# A nanobody against a Desulfovibrio Hpt domain

The target is an Hpt domain-containing protein from Desulfovibrio.

Target sequence: MSTPGFDPDLFLEYLGDDRELAVELLTAFTEDAPVRLADLTSAVEALDFESATRSAHSLKGMCGVLRDREVAALALEMETAARTRDEAALHAALPKLTHGLREVLDRAAAFLASGPRAA

Starting nanobody, numbered sequentially along the chain: EVQLVESGGGLVQPGGSLRLSCAASGGDSNMNVAGWFRQAPGKEREFVAAILLEAGLSAYADSVKGRFTISADNSKNTAYLQMNSLKPEDTAVYYCAKYRSGGKKDWGQGTLVTVSS

Backbone model:
């Protein structure tokens, strides 16, 4: 595939190479993203389209900044489906987003555990 | 050139609340990536909170987590720090930072927060 998942060098570049800030924000991502995914999952199960829209929007922003274009695109699909009340699209995309997000979380955790990368 | 002006500091009793503001002006003054740091007398400057606004992502030092909330409003080019349940150890000069491409960071001049009986 042409686009890798989470790319910490691109994330650092976005943050002006402030590694200390990157570590703090990635730590927050690993704590927050699972909660947002749980909120999204509950909203989809309840057909609460407004809550699903907000949760998908948040995940899209997080994954886009982390330069995972595939997962960000899945979050966008979820957001669009929620805005248009498309139940079939929501149910189709949710398992894919869940899997992709877990992979991003694993790579973020690996980066945090491996220590600083060369600038 | 971007200028950052912090405001909202002052004297408050333990358990009280304050809201700090950091207004950016000049140049590219959006607050998409912003942070708050603090420095107590005789100590090194330490991280307090940061926000990556377009991602909806915020990070906090462990010592303030659950008590402080960072936010930003790009229509006003302003970042905020809501500080609740203040403790004497929160006493410090609080600095706002704005991040720009190319590894550059702009600092404000600071606003003093004193938490004391």
């Amino acid at each position: 595939m042409s686009t890798p998942g989470f790319d910490p060098d691109l994330f650092l570049e976005y943050l002006g190479d402030d590694r200390e800030l990157a570590v703090e924000l990635l730590t927050a991502f690993t704590e927050d993203a699972p909660v947002r995914l749980a909120d999204l999952t509950s909203a989809v199960e309840a057909l609460d389209f407004e809550s699903a829209t907000r949760s998908a929007h948040s995940l899209k922003g997080m994954c886009g900044v982390l330069r995972d274009r595939e997962v960000a695109a899945l979050a966008l699909e979820m957001e669009t489906a929620a805005r248009t009340r498309d139940e079939a699209a929501l149910h189709a995309a949710l398992p894919k987003l869940t899997h992709g997000l877990r992979e991003v979380l694993d790579r973020a955790a690996a980066f945090l555990a491996s220590g600083p990368r060369a600038a | 050139e971007v200028q950052l002006v912090e405001s909202g500091g002052g004297l408050v009793q333990p358990g009280g609340s304050l809201r700090l503001s950091c207004a950016a002006s000049g140049g590219d003054s959006n607050m998409n990536v912003a942070g708050w740091f603090r420095q107590a007398p005789g100590k090194e400057r330490e991280f307090v909170a940061a926000i990556l606004l377009e991602a909806g992502l915020s990070a906090y030092a462990d010592s303030v987590k659950g008590r402080f909330t960072i936010s930003a409003d790009n229509s006003k080019n302003t970042a905020y720090l809501q500080m609740n349940s203040l403790k004497p150890e929160d006493t410090a000069v609080y600095y706002c930072a704005k991040y720009r491409s190319g590894g550059k960071k702009d600092w404000g001049q600071g606003t003093l927060v004193t938490v004391s009986s």

Every structure and every verdict on binding here comes from computation, not experiment.

## CDR1 and target Tyr14

The first design makes the substitution Asn32Glu in CDR1, where the asparagine has no stable contact with the target. It ranks better and is kept. Glu32 packs against target Tyr14, hydrogen-bonds to it and forms a salt bridge with target Arg67. The gain probably comes from bringing an idle position into the interface.

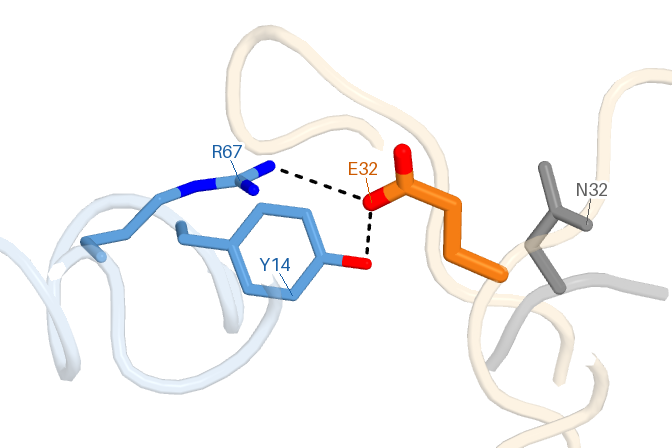
Asn32Glu beside target Tyr14 and Arg67, with the old side chain gray, the new one orange and target residues blue. The close-ups each come from a single predicted structure, whose polar contacts are dashed; a bond that most other predictions lack is treated as absent in the text.

## CDR2 and the helix bearing target Met62 and Val65

Leu52Tyr replaces a CDR2 leucine that rests on target Leu25 and Val65. Predicted binding is greatly reduced, so leucine stays. The tyrosine still meets target Val65 and hydrogen-bonds to target Tyr14, but the binder's Glu32, Val33 and Leu57 each lose a contact. The ring may be too bulky to fit without disturbing its neighbors.

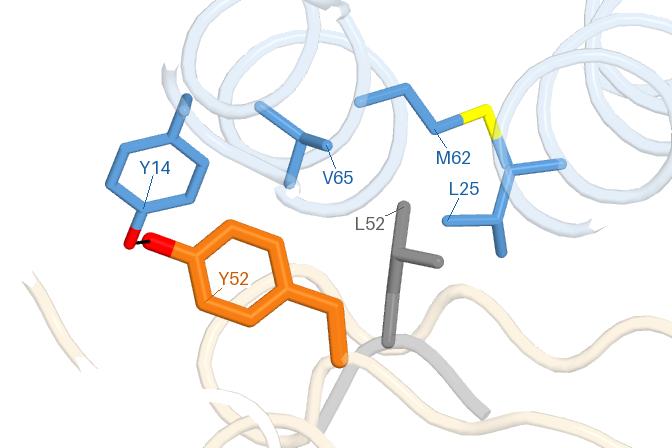
Leu52Tyr among target Tyr14, Leu25, Met62 and Val65.

Leu52Gln/Glu54Pro/Tyr99Phe changes the same leucine, a glutamate that grazes target His57, and a CDR3 tyrosine that lies against target Leu15 and Leu21 and hydrogen-bonds to target Asp18. The design ranks far worse and is dropped. No reliable pose emerges, so contacts cannot tell us which substitution is responsible.

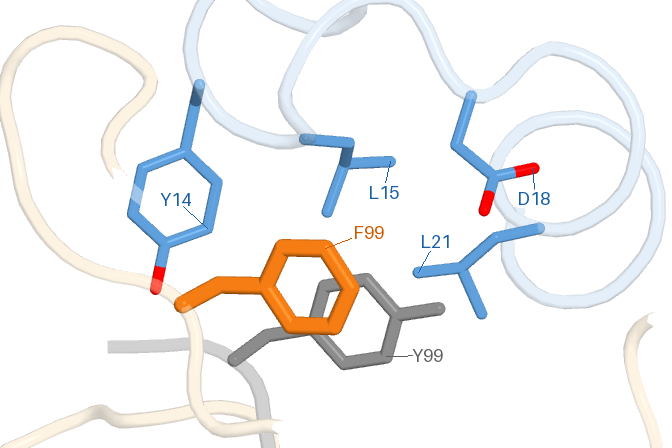
Tyr99Phe with target Tyr14, Leu15, Asp18 and Leu21.

In Leu52Asn/Ala55Val/Arg100Met, the leucine changes along with Ala55, which sits on target Gly61 and Met62 and makes a backbone hydrogen bond to target Ser58, and Arg100, which only brushes target Tyr14. The result is far inferior by the score and is discarded. Again the binder cannot be placed with confidence. Both this design and the previous one put a polar amide at a hydrophobic contact, a plausible but unisolated cause.

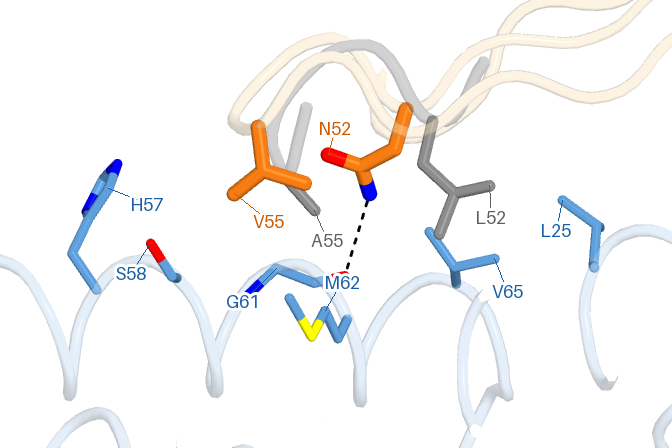
Ala55Val and Leu52Asn near target Leu25, Ser58, Gly61, Met62 and Val65.

Leu52Ile/Gly103Lys swaps the leucine for its isomer and replaces a CDR3 glycine that skims target Glu13, Tyr14 and Gly16. The pair is predicted to be beneficial, and both carry forward. Ile52 contacts only target Val65, and Lys103 finds no steady partner, so the contacts do not explain the gain.

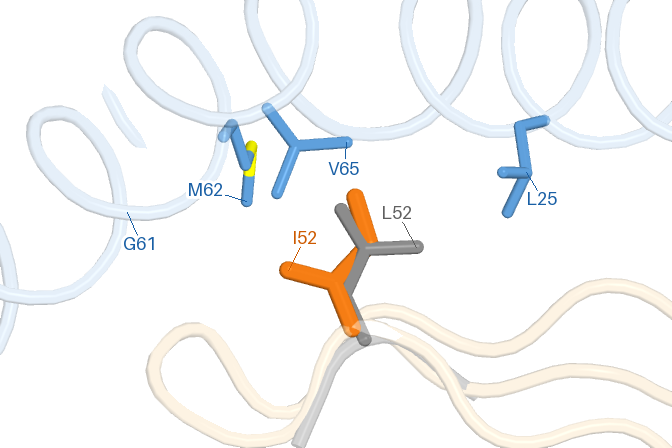
Leu52Ile with target Leu25, Gly61, Met62 and Val65.

## The patches around target Phe29 and Tyr14

Leu57Gly/Ser101Ala trims two side chains: Leu57 lies across target Ala28, Phe29, Asp32 and Met62, while Ser101 touches target Tyr14. This ranks far worse than the best design so far and is rejected. Ala101 keeps its contact, but Gly57 holds none and the binder shifts. Losing the leucine's hydrophobic packing is the likelier cause.

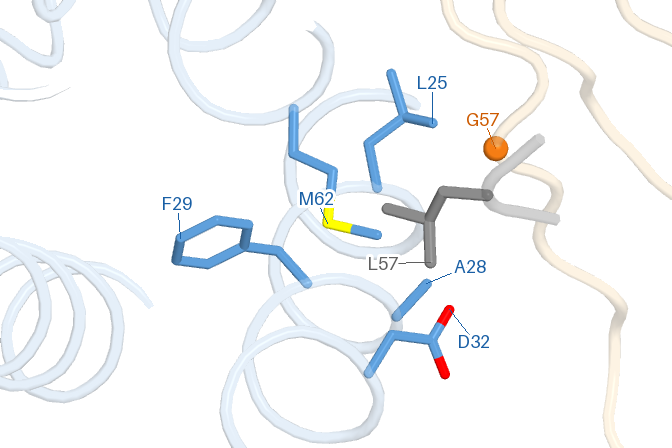
Leu57Gly facing target Leu25, Ala28, Phe29, Asp32 and Met62.

Val33Phe/Leu57Trp enlarges that same leucine and a CDR1 valine that touches target Val65. Predicted binding is essentially unchanged, and neither is adopted. Trp57 spreads onto target Leu25, Val65 and Leu66 and hydrogen-bonds to target Asp32, while Phe33 reaches target Tyr14, Leu15 and Leu21. However, the binder's Glu32 loses both polar interactions, so gains and losses may cancel.

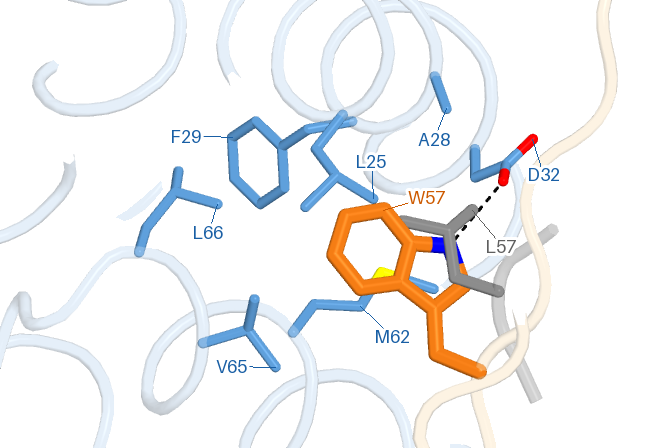
Leu57Trp among target Leu25, Ala28, Phe29, Asp32, Met62, Val65 and Leu66.

Glu32Ile alone removes the carboxylate that engages target Tyr14 and Arg67. It is predicted to be neutral, and glutamate remains. Ile32 still leans on target Tyr14, and the binder's Gly102 gains a backbone hydrogen bond to that residue. The salt bridge thus seems dispensable when packing on the tyrosine survives and nearby contacts adjust.

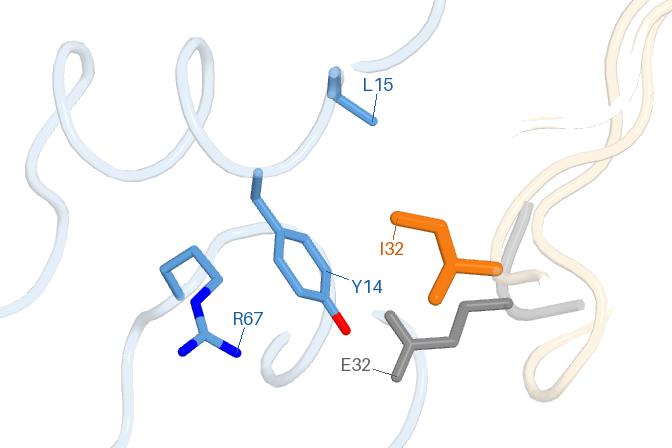
Glu32Ile beside target Tyr14, Leu15 and Arg67.

## CDR3 and the target stretch from Glu13 to Leu21

Val33Leu/Ala55Ser/Tyr99Phe involves all three loops. Beforehand, Val33 meets target Val65, Ala55 meets target Ser58, Gly61 and Met62, and Tyr99 meets target Leu15 and Leu21. The combination is superior by the score and becomes the best design so far.

Leu33 adds target Tyr14 and Leu25, Phe99 adds target Tyr14, and Ser55 keeps target Ser58 and Met62. Nearby, Ile52 gains target Gly61 and Met62, and Glu54 forms a salt bridge with target Lys60. Fuller hydrophobic packing is a reasonable explanation, though no single substitution can take the credit.

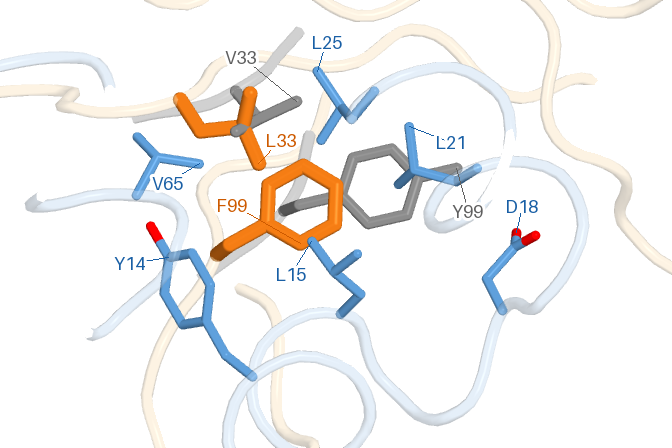
Tyr99Phe and Val33Leu with target Tyr14, Leu15, Leu21, Leu25 and Val65.

Arg100Gly/Lys103Gly/Lys105Arg is confined to CDR3. Arg100 hardly reaches target Tyr14, and Lys105 grazes target Leu15 and Gly16, whereas Lys103 by now has a backbone hydrogen bond to target Glu13 and a salt bridge with target Asp17. Predicted binding is improved, and all three are retained.

Arg105 hydrogen-bonds to the backbone of target Glu13 and Tyr14 and lies against target Gly16. The binder's Phe99 and Ser101 gain backbone hydrogen bonds to target Tyr14 and Arg67, respectively. Arginine suits the exposed carbonyls at a helix end, and the glycines may let the loop settle, together outweighing the lost Lys103 contacts.

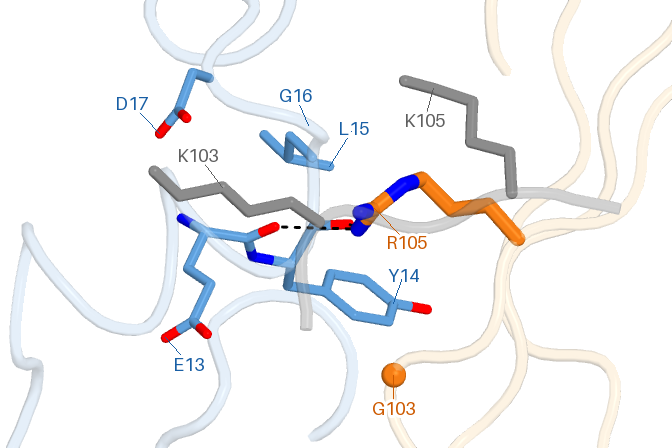
Lys105Arg and Lys103Gly along target Glu13 through Asp17.

## CDR2 and the helix bearing target Glu24 and Ala28

Leu57Asn/Ser58Lys alters the leucine on the target's Phe29 patch and the adjacent serine, which just reaches target Ala28. The design ranks far worse and is set aside. Asn57 hydrogen-bonds to target Asp32 and keeps target Met62, but gives up target Ala28 and Phe29, while Lys58 stays peripheral. A hydrogen bond apparently cannot replace nonpolar coverage here.

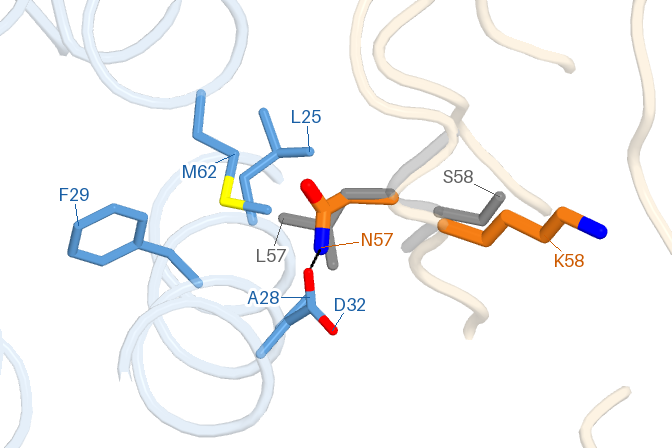
Leu57Asn and Ser58Lys near target Ala28, Phe29, Asp32 and Met62.

Ser58Phe/Ala59Arg changes that serine and an alanine tucked against target Glu24 and Leu25. The pair is predicted to be strongly deleterious and is not kept. Phe58 adds almost no contact, while Arg59 forms salt bridges with target Glu24 and Glu31 but leaves target Leu25. The binder's Phe47, Ile52 and Glu54 each lose a contact, suggesting that the long arginine disturbs the surrounding fit.

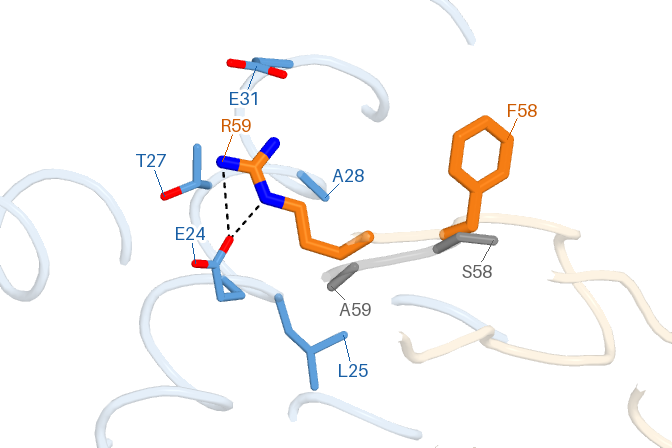
Ala59Arg and Ser58Phe with target Glu24, Leu25, Thr27, Ala28 and Glu31.

## The hydrophobic center and its polar rim

Ile52Thr/Phe99Tyr/Gly100Arg replaces an isoleucine lying on target Leu25, Gly61, Met62 and Val65, a phenylalanine on target Tyr14 and Leu15, and a glycine with only glancing contacts. Predicted binding falls sharply, and the design is dropped. Thr52 retains only target Val65, whereas Tyr99 keeps its packing and Arg100 remains marginal. I suspect the smaller, more polar threonine, although the two reversions may contribute.

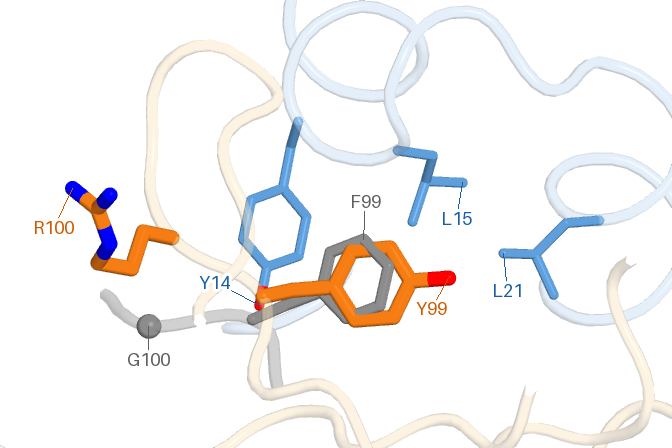
Phe99Tyr and Gly100Arg beside target Tyr14, Leu15 and Leu21.

Leu33Tyr/Phe99Ile/Ser101Arg changes the same phenylalanine, the leucine now on target Leu25 and Val65, and the serine whose backbone bonds to target Arg67. By the score it is far inferior, and it goes no further. Tyr33 touches only target Leu21, Ile99 loses target Leu15, and Arg101 preserves the backbone bond. Arg105 also trades its hydrogen-bond partners for target Leu15. Poorer central packing is the likely cost.

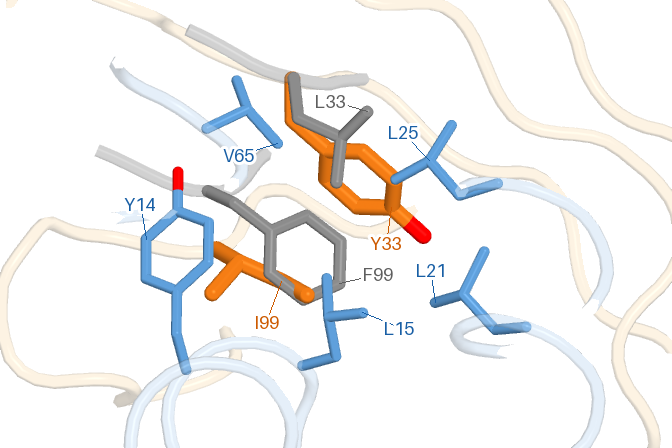
Leu33Tyr and Phe99Ile among target Tyr14, Leu15, Leu21, Leu25 and Val65.

Glu32Met/Ala59Met/Arg105Thr replaces the glutamate bonded to target Tyr14 and Arg67, the alanine against target Glu24 and Leu25, and the arginine holding the backbone of target Glu13 and Tyr14. It ranks far worse and is rejected. With no trustworthy pose, crowding at binder position 59 and lost hydrogen bonds at 105 are only guesses.

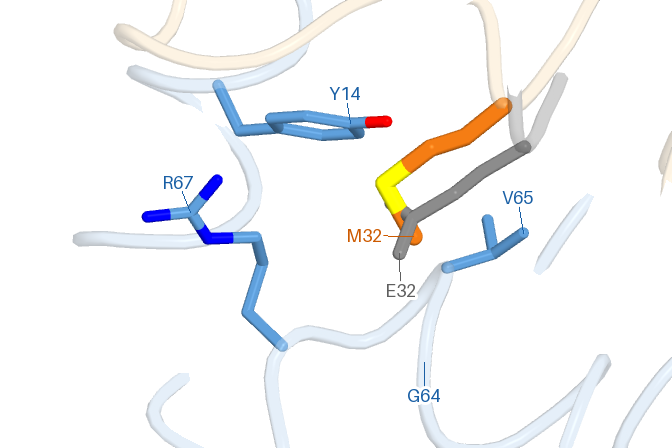
Glu32Met with target Tyr14, Gly64, Val65 and Arg67.

Glu32Leu/Glu54Tyr/Leu57Met changes that glutamate again, the leucine over target Phe29, and Glu54, which touches target His57 and Gly61 and pairs with target Lys60. Predicted binding is reduced, so the best design so far stands. Met57 keeps the leucine's partners, but Leu32 moves to target Gly64, and Tyr54 packs without a salt bridge. Arg105 also loses its hydrogen bonds, so a weakened polar rim may be responsible.

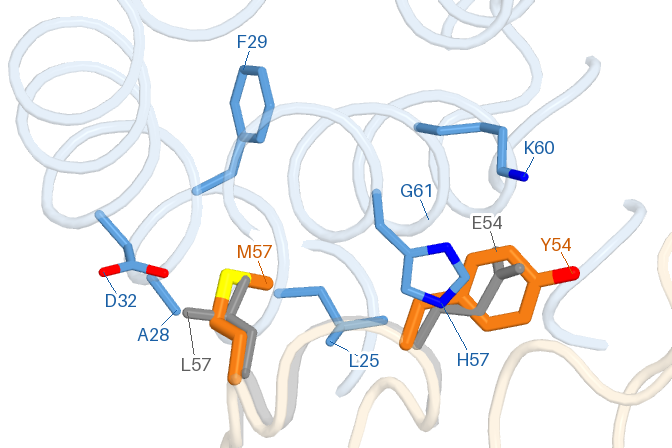
Leu57Met and Glu54Tyr near target Ala28, Phe29, Asp32, His57, Lys60 and Gly61.

## The whole interface

The best design overall carries Asn32Glu/Val33Leu/Leu52Ile/Ala55Ser/Tyr99Phe/Arg100Gly/Lys105Arg. It ranks far better than the start, and its interface is predicted with confidence.

Final sequence: EVQLVESGGGLVQPGGSLRLSCAASGGDSNMELAGWFRQAPGKEREFVAAIILESGLSAYADSVKGRFTISADNSKNTAYLQMNSLKPEDTAVYYCAKFGSGGKRDWGQGTLVTVSS

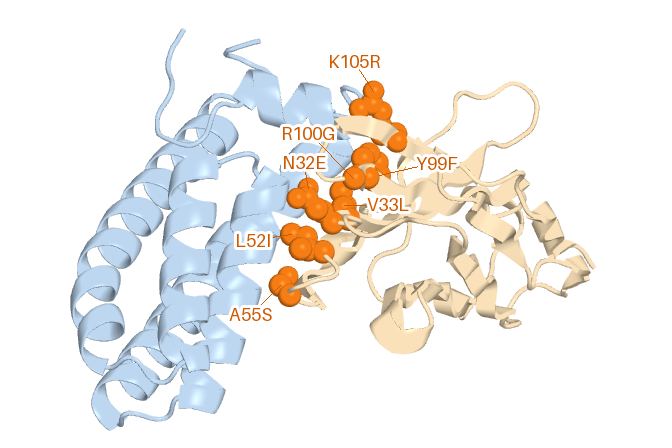
The final complex, with the target pale blue, the binder pale orange and side chains that differ from the start as orange spheres.

The predictions favor a well-fitted hydrophobic center: binder Leu33 and Ile52 over target Leu25 and Val65, Leu57 over target Ala28, Phe29 and Met62, and Phe99 against target Tyr14 and Leu15. Framework Phe47 and a small Ala59 rest on the helix bearing target Glu24, while a compact Ser55 fits beside target Ser58 and Met62.

At the rim, they favor binder Glu54 near target Lys60, and Arg105, in a glycine-rich CDR3, bonding to the backbone of target Glu13 and Tyr14. Binder position 32 does best when it reaches target Tyr14, with glutamate and isoleucine ranking about equally.

The predictions disfavor tyrosine at binder position 52. They also argue against polar residues there, glycine or asparagine at 57, and long side chains at 59, though those lessons come from combined substitutions. Extra contacts alone do not ensure a better rank, and new hydrogen bonds or salt bridges seem a poor trade for the central packing.